Scientist: The site on endonuclease YncB, a Rhodobacterales thermonuclease, mixes aromatic and small nonpolar side chains with charged ones. How can a nanobody cover the greasy parts while accommodating the charges?

Target: MINARPSRKLARLALAVFGLTLASTAIGAPRKIEGSVNKVRDVDTIVAVGTPVGLNGVDGAELGTKVGQDTRRWMLYHLRDKIVACDLSGERTCDRWVGECYLDRVDIGAASIAAGYALDCPRYSGGRYKGLEAPSAKSRIKRAKYCN

Starting nanobody: EVQLVESGGGVVQPGGSLRLSCAASGFTISSYDMYWYRQAAGIERELIASIFSDGDTFYVDSVKGRFTISRDNSENTMYLQMNSLRAEDTGLYYCARLKPVSPGDGPLTRENFAYWGQGTLVTVSS

The two are predicted to dock like this:
Amino acid sequence: MINARPSRKLARLALAVFGLTLASTAIGAPRKIEGSVNKVRDVDTIVAVGTPVGLNGVDGAELGTKVGQDTRRWMLYHLRDKIVACDLSGERTCDRWVGECYLDRVDIGAASIAAGYALDCPRYSGGRYKGLEAPSAKSRIKRAKYCN
Amino acid sequence: EVQLVESGGGVVQPGGSLRLSCAASGFTISSYDMYWYRQAAGIERELIASIFSDGDTFYVDSVKGRFTISRDNSENTMYLQMNSLRAEDTGLYYCARLKPVSPGDGPLTRENFAYWGQGTLVTVSS
């Protein structure tokens, strides 16, 4: 098959790069959201202002365990009827944006770890929350392999 | 300035009761989630009870049914009623309110994450 002229490839690449640049900026992540919590999926995943947010560096117990159910319920009570502010990194994980969320400037991921309902996920946090981990949480919660 | 002062600790026999108090100053206690932590010898302090700003409460399994967290907003004071005390309840009891966190702060620790009182000692022994 005959291939195109080099100048048309360059022109199309320039237009595609320009168009892709515009599409890339249009796909760019929201950076900040503030408002009500619509849902708590589990201790490390909330839906705020209709936006699913994965709490960066927080490794919660699996929902199918008693510990996971207790941690989700604690988080529900913690956030119920309150306004959160989230800073989103622009990274996506599955169906959610990665971010840090605050209730009255208190980091809610940190609050869950300090309460003994989650562990630090050092791969994503850089160890930010390690000093908050409760001793009993380390025996009750299995750290996910991807957190190392 | 935010200050928390615990009191009411003491020596009690197994099966006995104590009521701990946490007097707060520098903020209105009912506007914040408040917590009781317990530190047994050789162990970092751990959460045992929460009272949320809306008045709902949460307890860890080891104290559920035996301990009751409450507050008196007119005295700006939180309480922990401890019944049916056991030897394993021996420890230093702290009240806490979580601190705001600024972006760019270094690693968080239990010491820098919250405002703490000095603690009140509970000893359960025969």

Colleague: Every structure and binding effect here is a computed prediction, not an experimental finding. Numbering runs sequentially along each chain, without an antibody scheme. Changed residues are always the binder's, and the residues they touch are the target's.

Scientist: What does F52->W do in CDR2?

Colleague: F52 rests against W74, Y77 and H78. The design ranks lower than the start and has no reliable pose. Perhaps the larger ring doesn't fit this aromatic cluster.

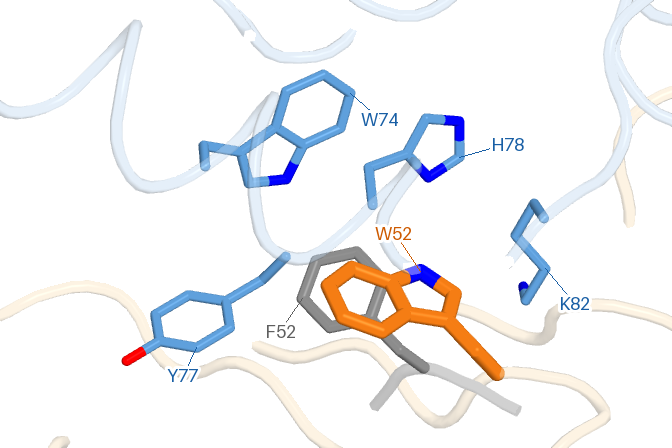
F52->W near target W74, Y77, H78 and K82, with the old side chain gray, the new orange and target residues blue. Dashes in these pictures mark polar contacts in a single prediction; the description keeps to bonds found in a majority of the models.

Scientist: And P100->D with F113->E, in CDR3?

Colleague: P100 touches R105, while F113 covers A110, A111, A114 and L132. Predicted binding is far worse, and the pose is uncertain. Charge on that nonpolar patch is a plausible cause, though neither change is isolated.

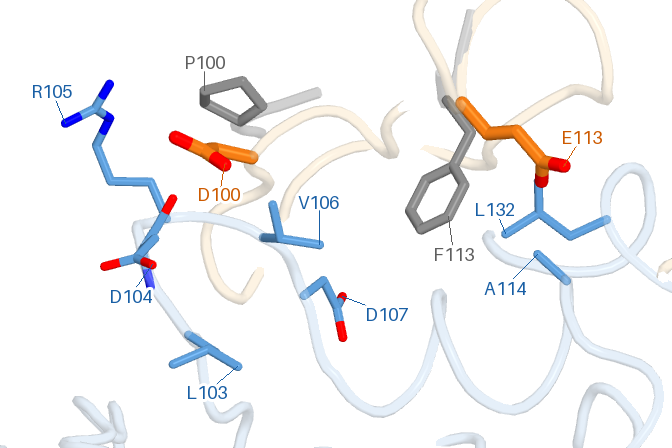
F113->E and P100->D, laid onto the earlier pose, near target R105, A114 and L132.

Scientist: What about D54->E in CDR2?

Colleague: D54 has no stable contact. This design ranks far higher and becomes the current lead. E54 forms a salt bridge with K82, probably thanks to its longer reach. Binder Y35 also gains contact with W74, and binder F58 with D70.

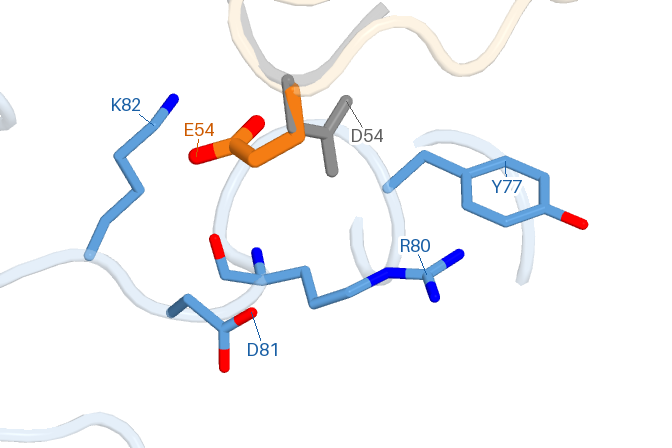
D54->E near target Y77, R80, D81 and K82.

Scientist: Suppose we add S31->E and F113->M?

Colleague: S31, in CDR1, has no steady partner, and F113 now touches A114 and L132. The pair ranks lower. E31 finds no partner either, and M113 keeps the same neighbours, so the contacts don't explain it.

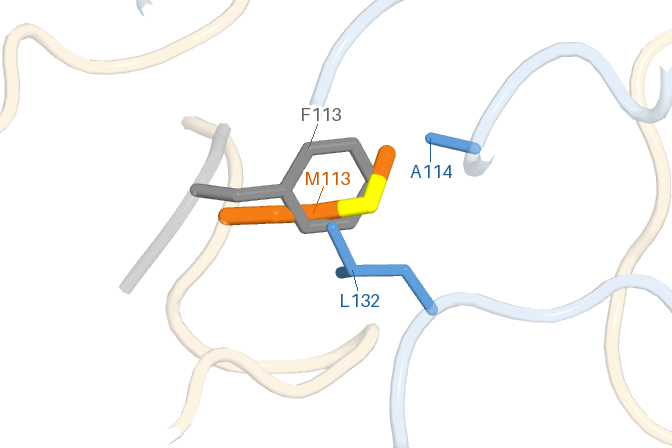
F113->M near target A114 and L132.

Scientist: And D33->T with F113->M?

Colleague: D33, in CDR1, hydrogen-bonds to H78 and forms a salt bridge with K82; F113 meets A114 and L132. The design is predicted to bind far worse. M113 keeps those neighbours and T33 keeps the hydrogen bond, but the salt bridge disappears, which may contribute.

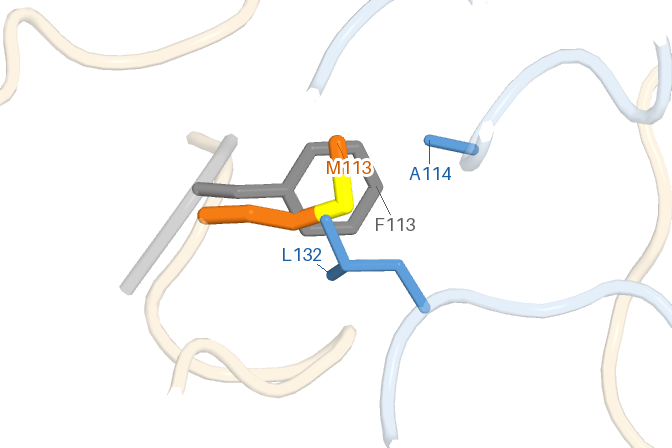
F113->M beside target A114 and L132.

Scientist: What about D33->T with F58->L?

Colleague: D33 has the same partners, and F58, in CDR2, spans D70, R73, W74, Y77 and Y117. This ranks higher, so both changes join E54 in the current lead. T33 holds H78, L58 covers R73, W74 and Y77, and binder F113 gains V106, A110 and A111. The nanobody may settle better onto the nonpolar patch, but neither change earns sole credit.

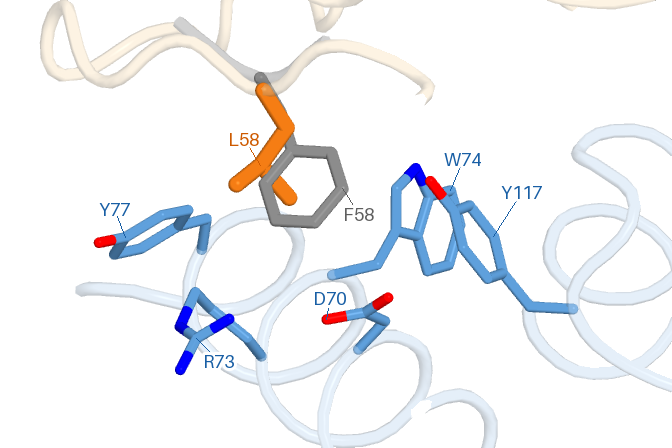
F58->L near target D70, R73, W74, Y77 and Y117.

Scientist: How does P100->W fare?

Colleague: P100 lies against R105. The design ranks far lower, although W100 retains that contact and hydrogen-bonds to the D104 backbone. Proline's rigidity may help shape the loop.

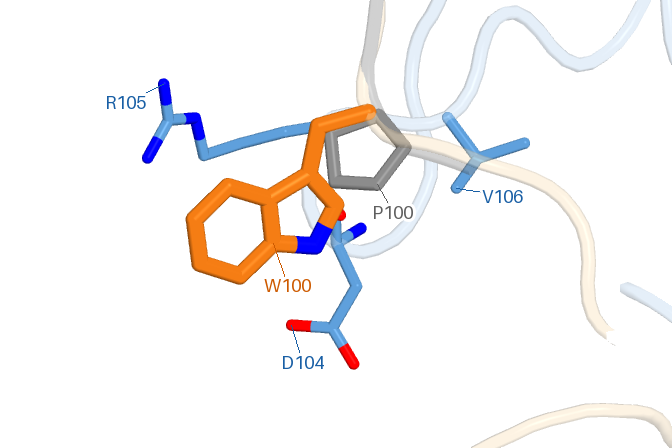
P100->W near target D104, R105 and V106.

Scientist: And L58->Q with F113->Y?

Colleague: L58 touches R73, W74 and Y77; F113 covers V106, A110, A111, A114 and L132. Predicted binding is worse. Q58 keeps W74 and hydrogen-bonds to Y117 and the D70 backbone, while Y113 retains only A114 and L132. Lost nonpolar contact may outweigh the new bonds.

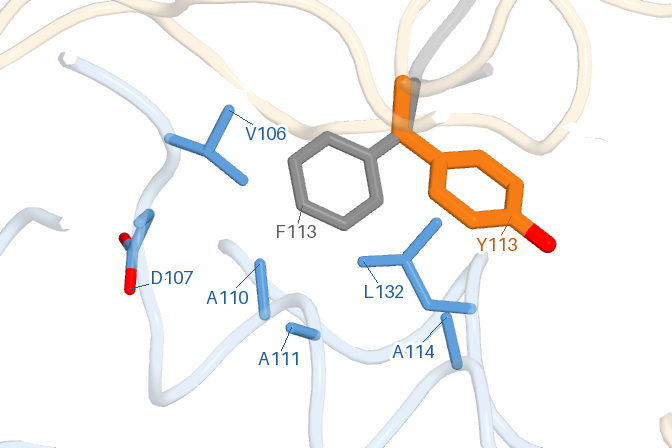
F113->Y near target V106, A110, A111, A114 and L132.

Scientist: What happens with V101->Y and T109->S in CDR3?

Colleague: V101 touches Y102 and pairs its backbone with that of R105; T109 grazes G131 and L132. The ranking is about level, so the current lead stays. Y101 has no steady contact and S109 still only grazes, but gains by binder S31 and R110 may compensate.

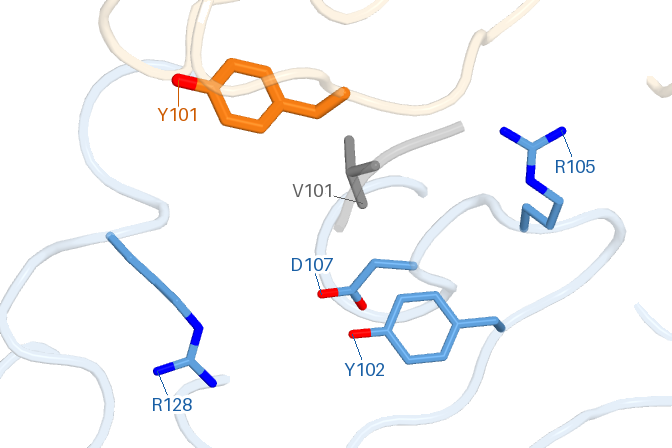
V101->Y near target Y102, R105, D107 and R128.

Scientist: And F52->N with F113->E?

Colleague: F52 sits on W74, Y77 and H78, and F113 on the nonpolar patch. The design ranks far lower, with no dependable pose. Making both residues polar probably sacrifices hydrophobic burial, though their effects can't be separated.

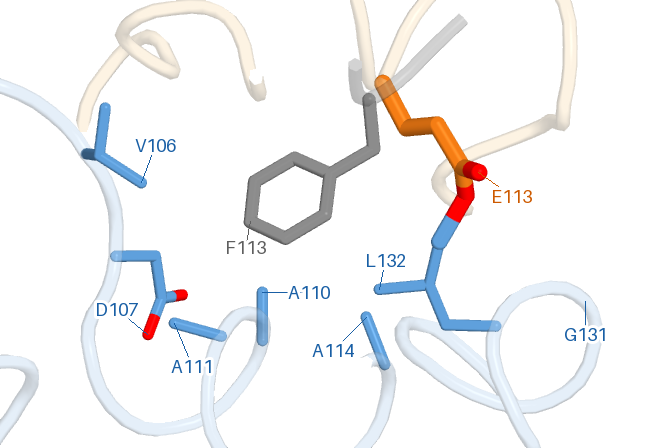
F113->E near target V106, A110, A111, A114 and L132.

Scientist: What about P103->Y in CDR3?

Colleague: P103 just brushes Y102 and R128. This is predicted to bind worse. Y103 makes fuller contact with Y102, but perhaps at the expense of loop shape.

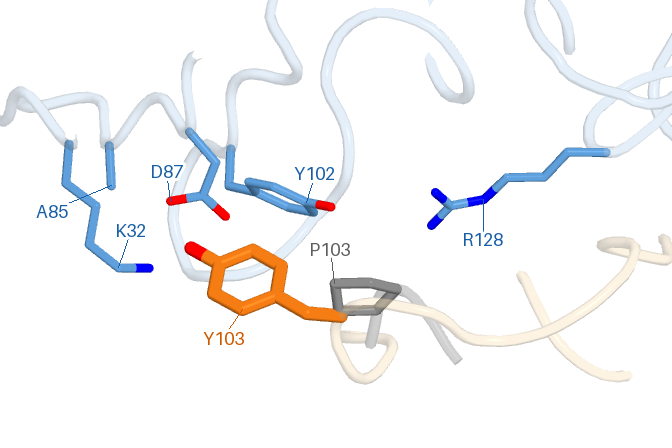
P103->Y near target Y102 and R128.

Scientist: And E54->Y?

Colleague: In the current lead, E54 lies against R80, close to the like charge of D81. The ranking is essentially unchanged, and E54 stays. Y54 contacts R80 and D81, suggesting that reach matters more here than charge.

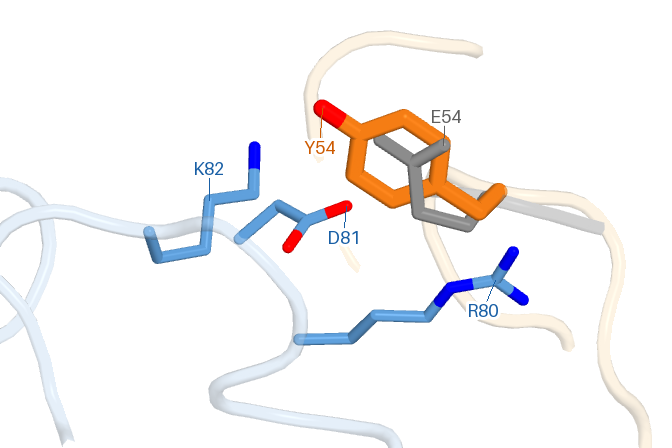
E54->Y near target R80, D81 and K82.

Scientist: What does K99->L do in CDR3?

Colleague: K99 only grazes V106. Predicted binding is far worse. L99 brushes R105 and V106, and binder F113 loses V106. Direct contacts explain little; lysine may support the loop's conformation.

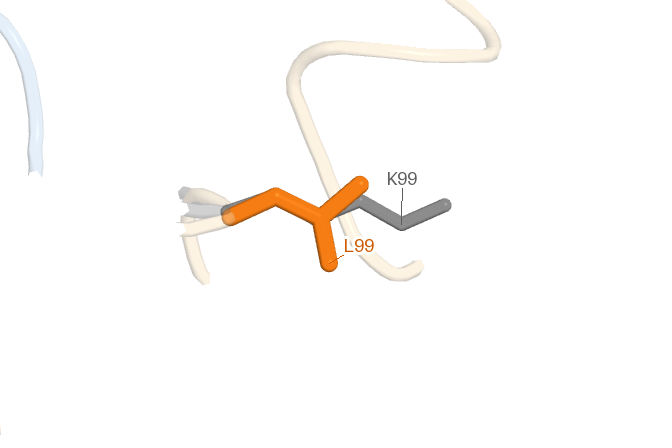
K99->L, with no target residue close enough to draw.

Scientist: And P100->D with V101->Y?

Colleague: P100 touches R105; V101 touches Y102 and bonds to the R105 backbone. The pair ranks far lower. Yet D100 makes a salt bridge with R105, and Y101 hydrogen-bonds to R128. Losing proline may cost more than these bonds repay.

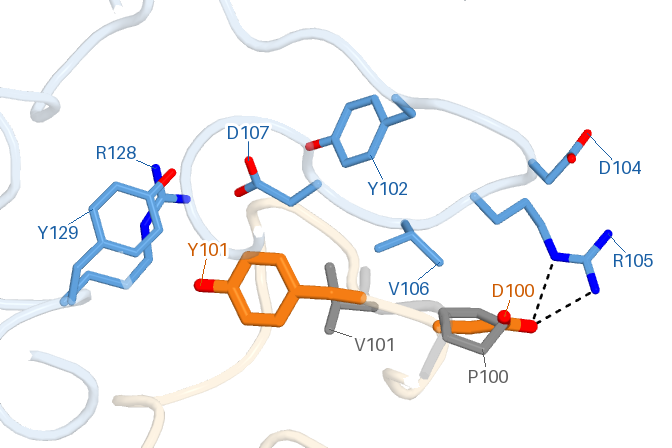
V101->Y and P100->D near target Y102, R105, D107 and R128.

Scientist: What about F113->Y alone?

Colleague: F113 covers V106, A110, A111, A114 and L132. This design is predicted to bind far worse. Y113 keeps only A114 and L132, so its hydroxyl seems ill suited to the patch. That could account for the earlier drop without implicating Q58.

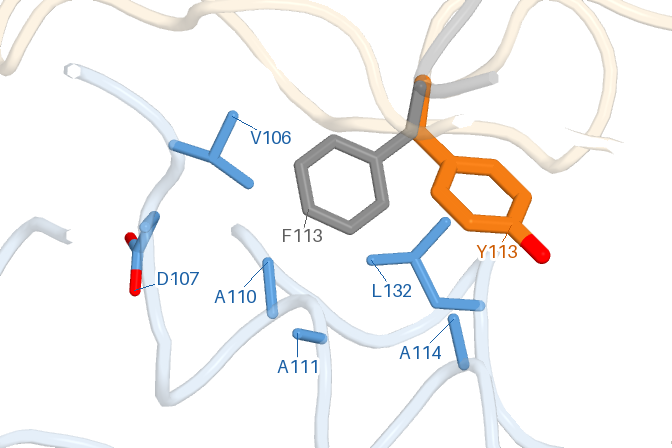
F113->Y beside target V106, A110, A111, A114 and L132.

Scientist: And F113->M with A114->Y?

Colleague: F113 covers that same patch, while the binder's own A114 has no stable contact. The design ranks higher and becomes the current lead. M113 touches A110 and L132, and Y114 reaches target A114. Binder S31, Y32 and R110 gain contacts too. Flexible methionine may suit the new neighbouring ring, but neither change is isolated.

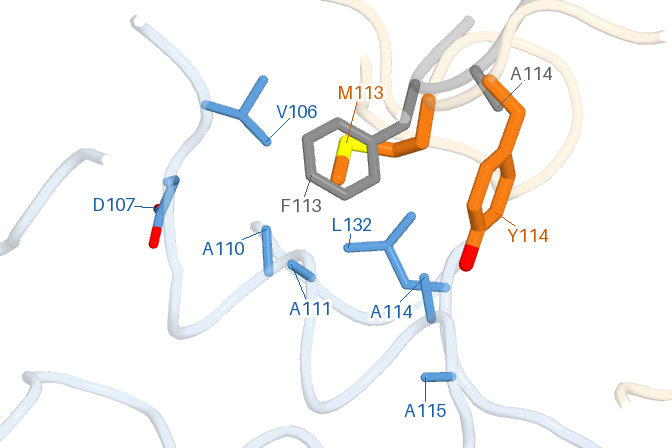
F113->M and A114->Y near target A110, A114 and L132.

Scientist: What about L58->K with M113->V?

Colleague: L58 rests on R73, W74 and Y77, and M113 on A110 and L132. This ranks far lower. K58 forms a salt bridge with D70 but leaves R73 and W74, and the shorter V113 reaches only L132. Reduced packing at either position could be responsible.

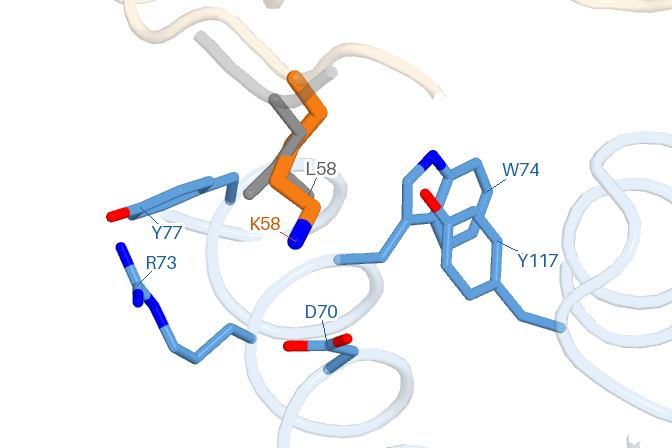
L58->K near target D70, R73, W74 and Y77.

Scientist: And P100->W with Y114->I?

Colleague: P100 now touches R105 and V106, and Y114 meets target A114. Predicted binding is far worse. W100 again bonds to the D104 backbone but loses V106, while I114 hardly reaches target A114. Given its earlier result, P100->W may be enough to explain this.

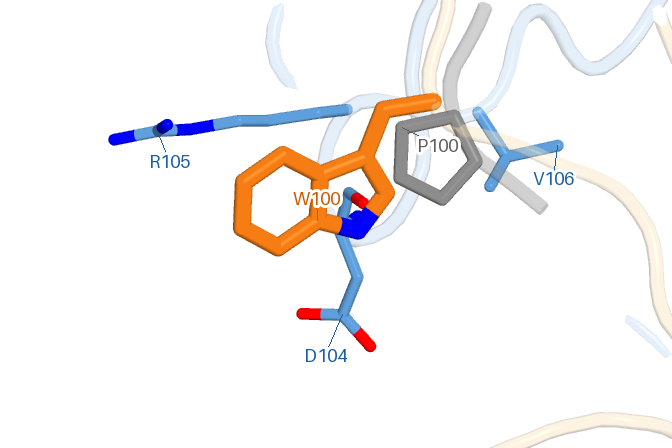
P100->W beside target D104, R105 and V106.

Scientist: Which design is best overall?

Colleague: The one carrying D33->T, D54->E, F58->L, F113->M and A114->Y. It ranks far higher than the start, with a confidently predicted interface.

Final nanobody: EVQLVESGGGVVQPGGSLRLSCAASGFTISSYTMYWYRQAAGIERELIASIFSEGDTLYVDSVKGRFTISRDNSENTMYLQMNSLRAEDTGLYYCARLKPVSPGDGPLTRENMYYWGQGTLVTVSS

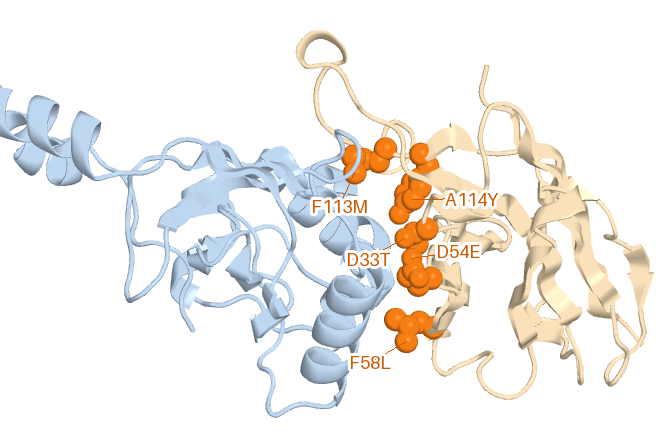
The final complex, with the target pale blue, the binder pale orange and side chains that differ from the start as orange spheres.

Scientist: So what does this target want from a binder?

Colleague: The predictions favor nonpolar cover on two helical surfaces. Binder F52 and L58 sit around target W74 and Y77. Binder F113, or M113 paired with Y114, covers the target's alanine-rich patch beside L132. At the charged edge, they favor a binder residue 54 longer than aspartate, with glutamate and tyrosine about equal. Aspartate or threonine at binder position 33 keeps a hydrogen bond to H78.

They also favor keeping binder K99, P100 and P103, possibly for loop shape. They disfavor tryptophan at binder position 52, tyrosine at 113 and, on evidence from paired changes only, glutamate at 113. Added hydrogen bonds or salt bridges don't rescue designs that give up P100 or nonpolar cover at both 58 and 113.